# Interface mutations in a minibinder against a tRNA-specific adenosine deaminase

The target is the tRNA-specific adenosine deaminase of Myxococcia.

Target sequence: MDVRPSDERAMDEALRLAGATGRMGNVPVGAVILVDDTIVARAANLRETLQDPTAHAEMLVLREAAAKMGSWRLEDATMVVTLEPCAMCTATIAQARIKRLVYGADEPKTGAVHHGPRLLNDHPIVVERGLKERESRALLEDFFKKLRGRE

Starting binder sequence: MEEEFYTIESLITYLIGSEDKEEARKVAEKYGLEKVFELIDEFPTKKNNKKIKKELKKVLKLA

Predicted starting complex, target first:
Amino acid sequence: MDVRPSDERAMDEALRLAGATGRMGNVPVGAVILVDDTIVARAANLRETLQDPTAHAEMLVLREAAAKMGSWRLEDATMVVTLEPCAMCTATIAQARIKRLVYGADEPKTGAVHHGPRLLNDHPIVVERGLKERESRALLEDFFKKLRGRE
Amino acid sequence: MEEEFYTIESLITYLIGSEDKEEARKVAEKYGLEKVFELIDEFPTKKNNKKIKKELKKVLKLA
Repeated sequence: MDVRPSDERAMDEALRLAGATGRMGNVPVGAVILVDDTIVARAANLRETLQDPTAHAEMLVLREAAAKMGSWRLEDATMVVTLEPCAMCTATIAQARIKRLVYGADEPKTGAVHHGPRLLNDHPIVVERGLKERESRALLEDFFKKLRGRE
Repeated sequence: MEEEFYTIESLITYLIGSEDKEEARKVAEKYGLEKVFELIDEFPTKKNNKKIKKELKKVLKLA
């Protein structure tokens, strides 16, 4: 396992963003991009806020980082995200040439890294999973319980 | 904290998630409190926008 202290700090930030977007009415997923152990971009899932089916945390954080760096090539970047990326986001991570992906909880239904189509198997990206997965899973469970509790 | 945000939605999400309310207020004031709240109205769903404003007021300790 090759998790760094900056990955842990980034995941704590991603979890705060996930909590925030959950309170805004979105599925609570957060993401951060690191370059040289420094956070350069932050985002969360805003699909409901923006009414945009592509507004996943990973998509938004890639756009934020690219704008800040002035480049679509994010070859020295680590993405830290609370939940396993879906197929759309995983493919976009590869297109951005992200160097490392660190994620928290597995998403067996729609995830595309460890599950499903496993879209990174032929890419030179380093993947670490399971970082603070309990905290990520708890946010998701609480969010969906509140939706069901309307019943 | 030396944060620069390229989108209003990234700024708002950061502010609502902040654990340091004084710092969050300083960041929001840098962009203009009234302007930040006005930009939320550009999101497409009025009901969600009211919810977002309510959450932001809690963090910034506003009425």

All structures and effects on binding described here come from computational prediction, not from laboratory measurement.

## Contacts around target Arg23 and Met24

The first mutant of the binder is Glu19Tyr+Lys51Leu. In the starting design, the initial baseline, Glu19 forms a salt bridge with target Arg16 and Lys51 lies against target Met24. Predicted binding is essentially unchanged, and the baseline stays. Both new residues keep those partners, which may offset losing the salt bridge and hydrogen bonds to target Glu64.

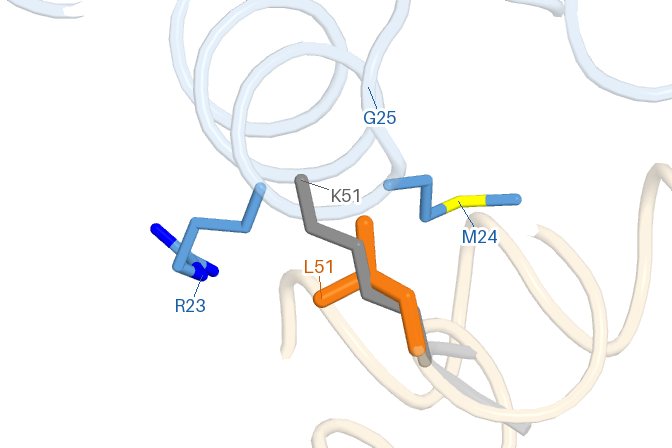
Lys51Leu beside target Arg23, Met24 and Gly25, with the old side chain gray, the new one orange and target residues blue. Each close-up shows one of several predicted models, with close polar atoms joined by dashes; some don't hold up in repeat predictions, and the text doesn't count them.

Asn48Tyr+Lys51Tyr replaces the same lysine and an asparagine that grazes target Glu48 and Gln51. Predicted affinity falls sharply. Tyr48 meets target Gly25 and Glu48, and Tyr51 shifts to target Arg23. Some packing on target Leu17 and Leu50 disappears, suggesting that the rings displace the binder.

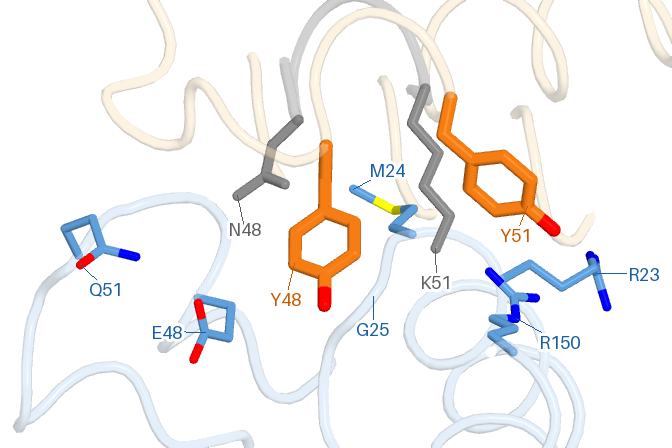
Asn48Tyr+Lys51Tyr with target Arg23, Met24, Gly25 and Glu48.

In Thr7Arg+Glu55Arg, the original threonine hydrogen-bonds to target Glu64 and the glutamate pairs with target Arg23. The change is computed to be unfavorable. Arg7 sits near target Arg63 and Arg55 near target Arg23, so charge repulsion is plausible at either site.

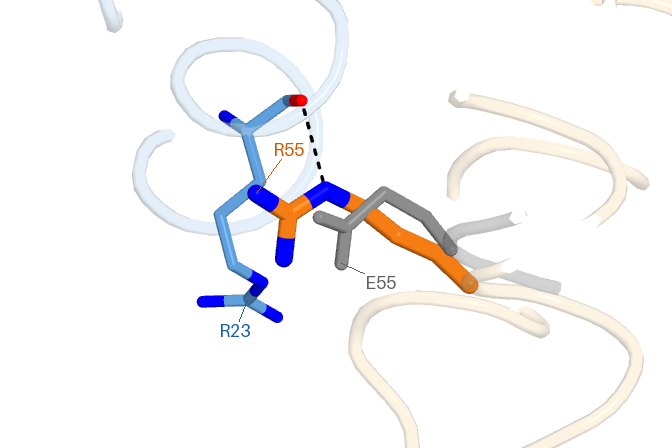
Glu55Arg beside target Arg23.

## The surface between target Arg42 and Lys68

Tyr6Trp+Glu9Asn alters a tyrosine resting on target Glu64, Ala67 and Lys68 and a glutamate lying against target Leu46 and Leu50. Predicted binding is reduced. That packing persists, but binder residues 6 and 7 stop hydrogen-bonding to target Glu64, which may explain the decline.

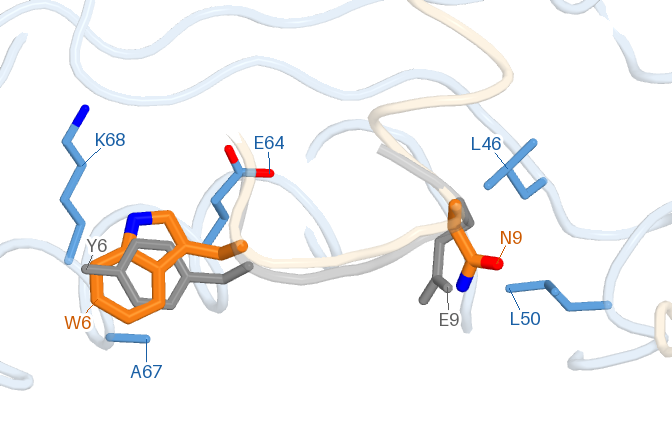
Tyr6Trp+Glu9Asn with target Leu46, Leu50, Glu64, Ala67 and Lys68.

Ser10Met+Asn48Ser removes a hydroxyl bonded to target Glu64 and shortens the loosely engaged binder Asn48. Predicted affinity falls. Met10 reaches target Ala43, Ala44 and Leu46, while Ser48 only brushes target Met24. The added nonpolar contact apparently cannot replace the hydrogen bonds lost at target Glu64.

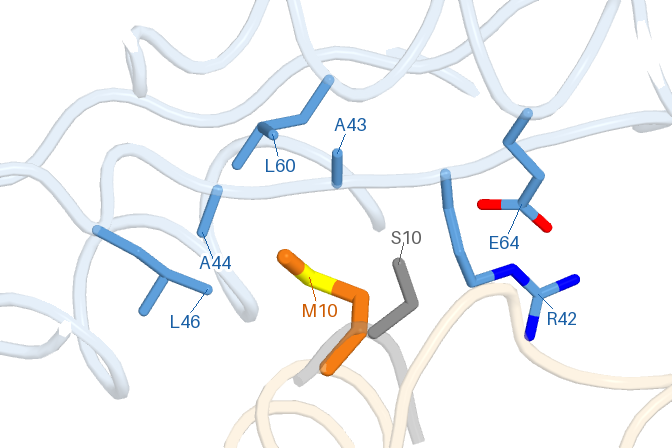
Ser10Met among target Ala43, Ala44, Leu46 and Glu64.

Ile16Leu+Thr45Asn changes an isoleucine covering target Ala20 and Met24 and a threonine that scarcely reaches target Gln51. Predicted affinity rises, and this mutant becomes the baseline. Leu16 stays on target Met24, while Asn45 bonds to the backbone of target Glu48 and contacts target Thr49. Binder Thr7 and Ser10 also gain hydrogen bonds, so better overall seating may outweigh the loss of the salt bridge to target Arg23.

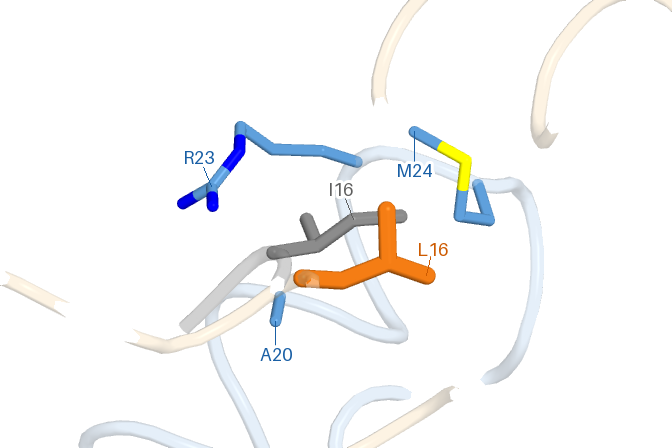
Ile16Leu with target Ala20, Arg23 and Met24.

Tyr6Asn+Glu9Ala removes the ring on target Ala67 and Lys68 and a side chain now spanning target Leu46, Leu50 and Leu60. Predicted binding is greatly reduced. Asn6 bonds to target Glu64, but Ala9 hardly reaches the leucines and binder Thr7 loses its hydrogen bonds. The smaller residues probably leave too much nonpolar surface uncovered.

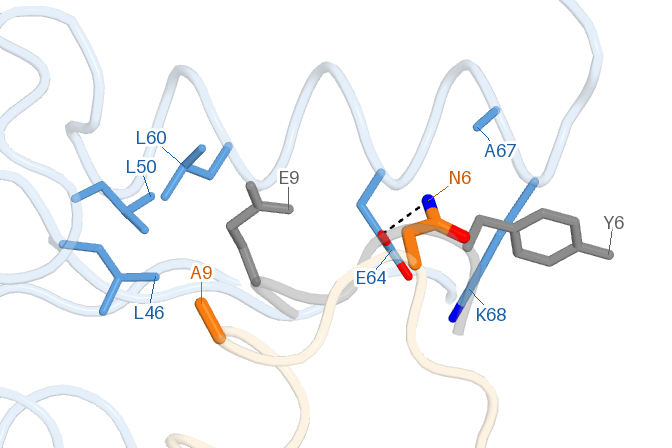
Tyr6Asn+Glu9Ala with target Leu46, Leu50, Leu60, Glu64, Ala67 and Lys68.

Glu9Ala+Ser10Glu repeats that truncation and replaces the serine bonded to target Glu64 and the backbone of target Arg42. This pair is computed to be strongly unfavorable. Besides the lost leucine packing, Glu10 brings negative charge close to target Glu64, and repulsion may be why binder Tyr6 and Thr7 lose their bonds there.

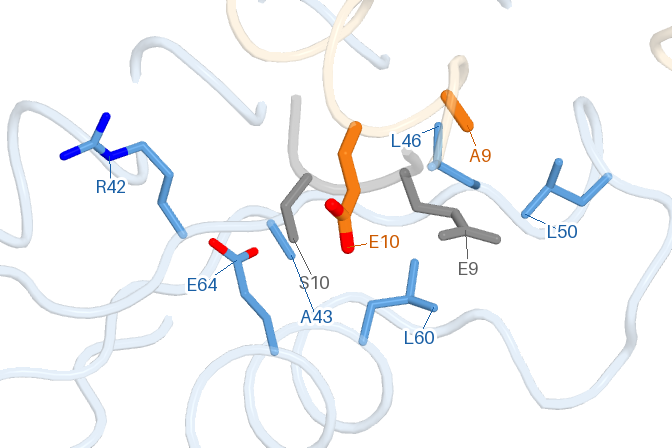
Glu9Ala+Ser10Glu with target Arg42, Leu46, Leu50, Leu60 and Glu64.

## Between target Met24 and Thr49

In Asn45Thr+Asn48Asp, the outgoing Asn45 bonds to the backbone of target Glu48, and Asn48 now bonds to target Thr49 and the backbone of target Met24. Predicted affinity falls steeply. Thr45 still touches target Thr49, but Asp48 is nearly detached. The loss of those hydrogen bonds is a likely cause; aspartate, unlike asparagine, has no side-chain donor.

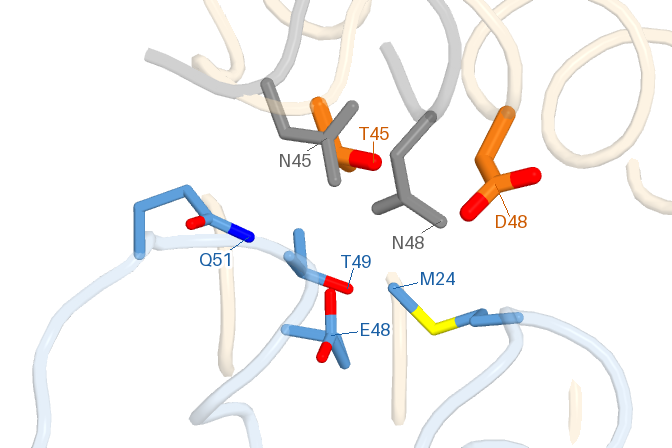
Asn45Thr+Asn48Asp with target Met24, Glu48 and Thr49.

Asn48Met+Lys61Gly replaces that same hydrogen-bonding Asn48 and a lysine with no lasting target contact. Predicted binding is improved, and both mutations carry forward. Met48 nestles against target Met24, Gly25, Glu48 and Thr49, while Gly61 remains unengaged. Flexible nonpolar packing plausibly outweighs the lost bonds, although neither mutation is tested alone.

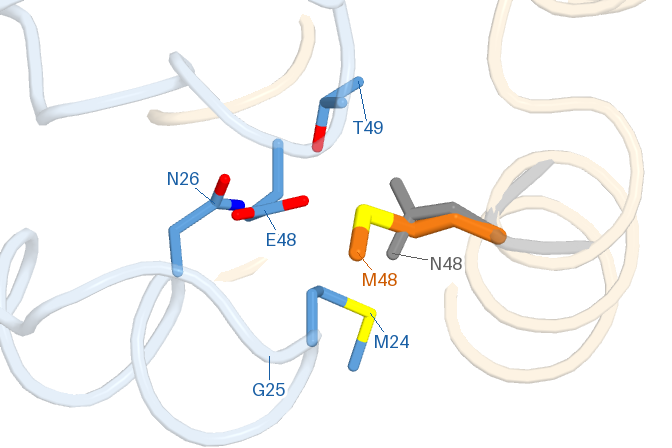
Asn48Met among target Met24, Gly25, Glu48 and Thr49.

Ile52Val+Glu55Ala shortens side chains that both lean on target Met24. The result is computed to be highly unfavorable. Val52 and Ala55 still touch that methionine, so the contacts do not explain the outcome.

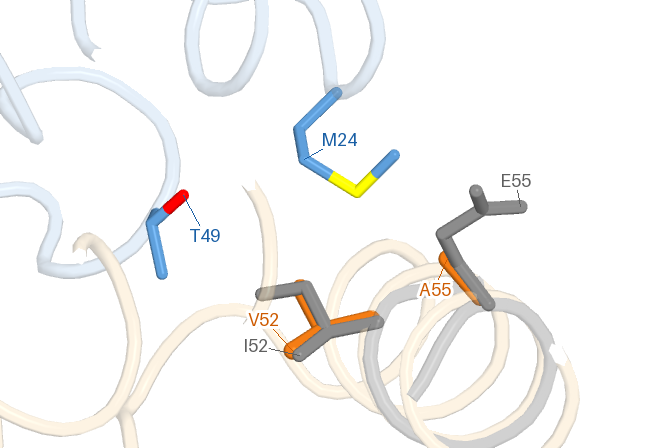
Ile52Val+Glu55Ala with target Met24 and Thr49.

## Binder position 10 and target Glu64

Ser10Gln+Lys51Gln exchanges the serine linking target Arg42 and Glu64, and a lysine that lies on target Met24 and now bonds to the backbone of target Arg23. Predicted affinity falls markedly. Gln10 bonds only to target Glu64, Gln51 largely disengages, and binder Tyr6 and Thr7 lose their hydrogen bonds. The longer residue 10 may crowd the neighboring loop.

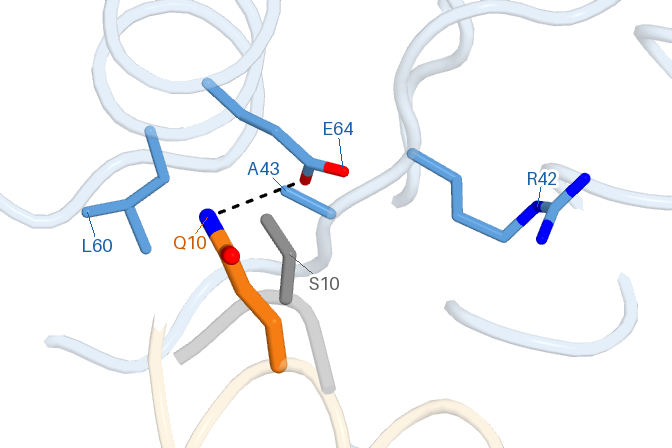
Ser10Gln with target Arg42, Ala43, Leu60 and Glu64.

Ser10Glu+Lys51Leu starts from the same contacts. Predicted binding is much reduced. Leu51 keeps target Met24, and Glu10 gains a salt bridge to target Lys68 but presses against target Glu64. Since Leu51 appeared earlier in a neutral mutant, the adjacent negative charges are the likelier cause.

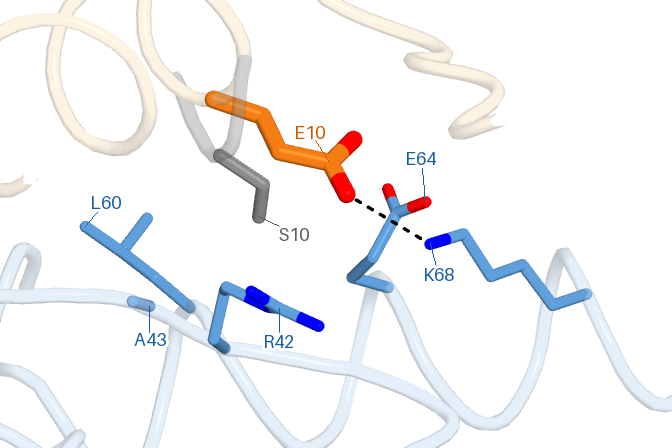
Ser10Glu with target Arg42, Glu64 and Lys68.

## The binder's first helix and the preceding loop

Gly17Ala+Val59Ile enlarges a glycine whose backbone bonds to target Arg16 and a valine without a stable target partner. The pair is computed to be favorable and joins the baseline. Ala17 rests against target Arg16 and Leu17, while Ile59 stays off the interface and binder Ser10 gives up its bond to target Glu64. Alanine may add packing and stabilize the helix, though Ile59 could also contribute.

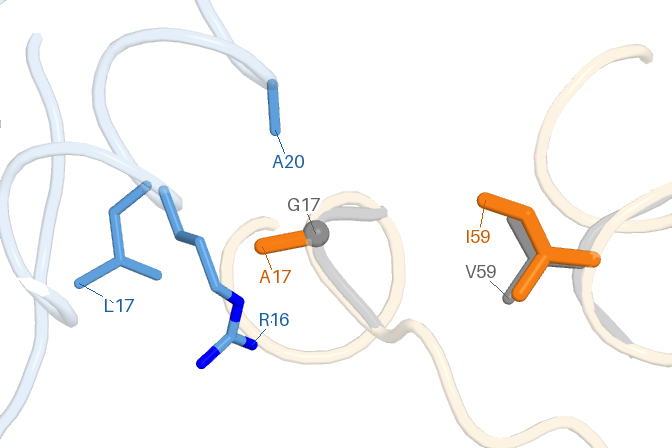
Gly17Ala+Val59Ile with target Arg16, Leu17 and Ala20.

Phe5Met+Leu16Phe changes a ring that skims target Glu64 and the leucine on target Met24. Predicted affinity falls substantially. Met5 makes no persistent contact, and Phe16 covers target Ala20 and Met24. The distant salt bridge to target Arg42 and the binder's backbone bonds to target Glu64 vanish, perhaps because the larger residue tilts the helix.

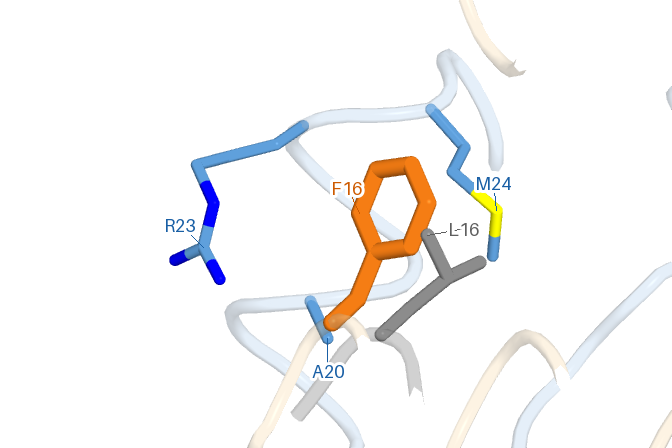
Leu16Phe with target Ala20, Arg23 and Met24.

Tyr14Phe+Asn45Thr alters the ring on target Arg42 and the asparagine bonded to the backbones of target Glu48 and Thr49. Predicted binding is reduced. Phe14 preserves its contact, whereas Thr45 merely grazes target Gln51 and binder Met48 leaves target Met24 and Gly25. This suggests a loosened loop around position 45, without excluding a role for the tyrosine hydroxyl.

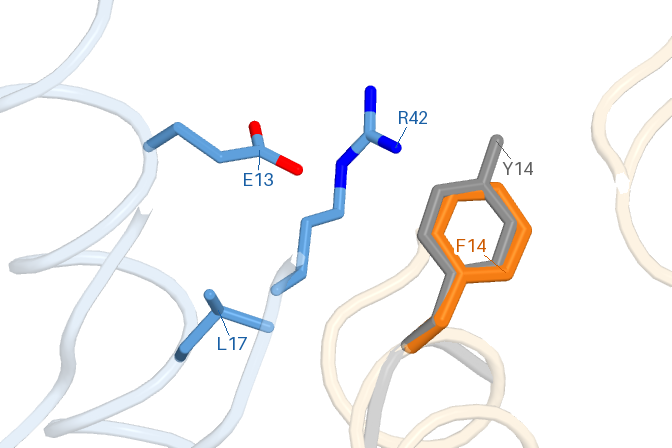
Tyr14Phe with target Glu13, Leu17 and Arg42.

Phe5Lys+Glu9Val replaces the ring near target Glu64 and the glutamate across target Leu46, Leu50 and Leu60. The combination is computed to be very unfavorable. The binder cannot be placed reliably, so its new contacts are unknown. Valine's short reach and low helix propensity offer a tentative explanation.

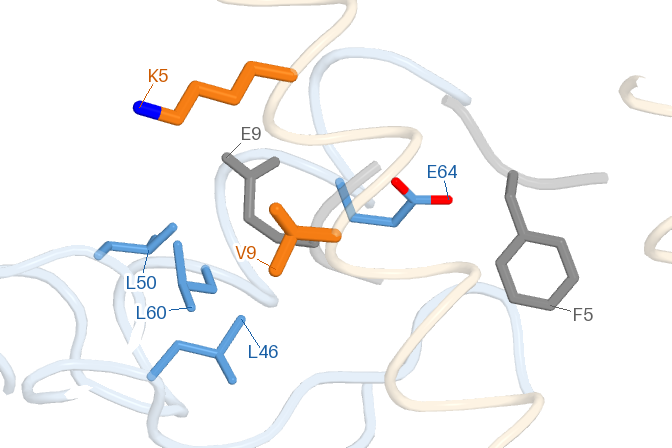
Phe5Lys+Glu9Val laid onto the baseline pose, with target Leu46, Leu50, Leu60 and Glu64.

## The interface as a whole

The best design carries Ile16Leu+Gly17Ala+Thr45Asn+Asn48Met+Val59Ile+Lys61Gly. Its predicted binding is greatly improved over the start, and its interface is modelled with confidence.

Final binder sequence: MEEEFYTIESLITYLLASEDKEEARKVAEKYGLEKVFELIDEFPNKKMNKKIKKELKKILGLA

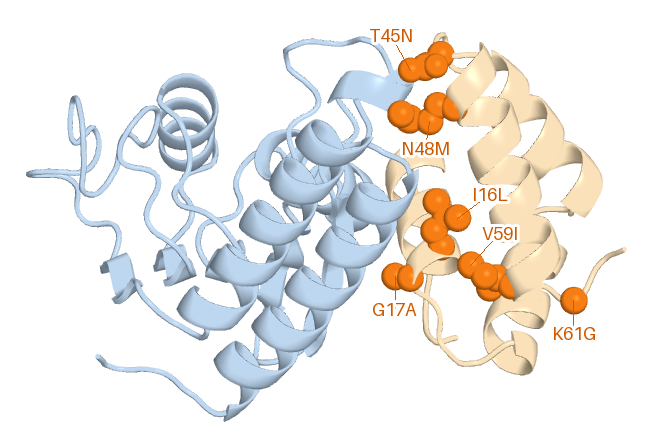
The final complex, with the target pale blue, the binder pale orange and side chains that differ from the start as orange spheres.

Because the mutations come in pairs, preferences at single positions remain inferences. Around target Glu64, the predictions favor binder Tyr6 and Thr7 as hydrogen-bonding partners and a small, neutral Ser10. Position 9 appears to need glutamate's reach across the target leucines, while binder Glu3 and Tyr14 engage target Arg42. Binder Thr13 and Ala17 supply compact packing on target Leu17.

Around target Met24, the predictions favor nonaromatic hydrophobic residues at binder positions 16, 48 and 52, flanked by the long side chains of Lys51 and Glu55. Binder Asn45 offers an amide to the target backbone, and binder Phe43 and Pro44 cover target Leu50. The predictions disfavor designs that place aromatic rings at binder positions 16, 48 or 51, lengthen residue 10, shorten residues 9, 52 or 55, or set like charges beside target Arg23, Arg63 or Glu64.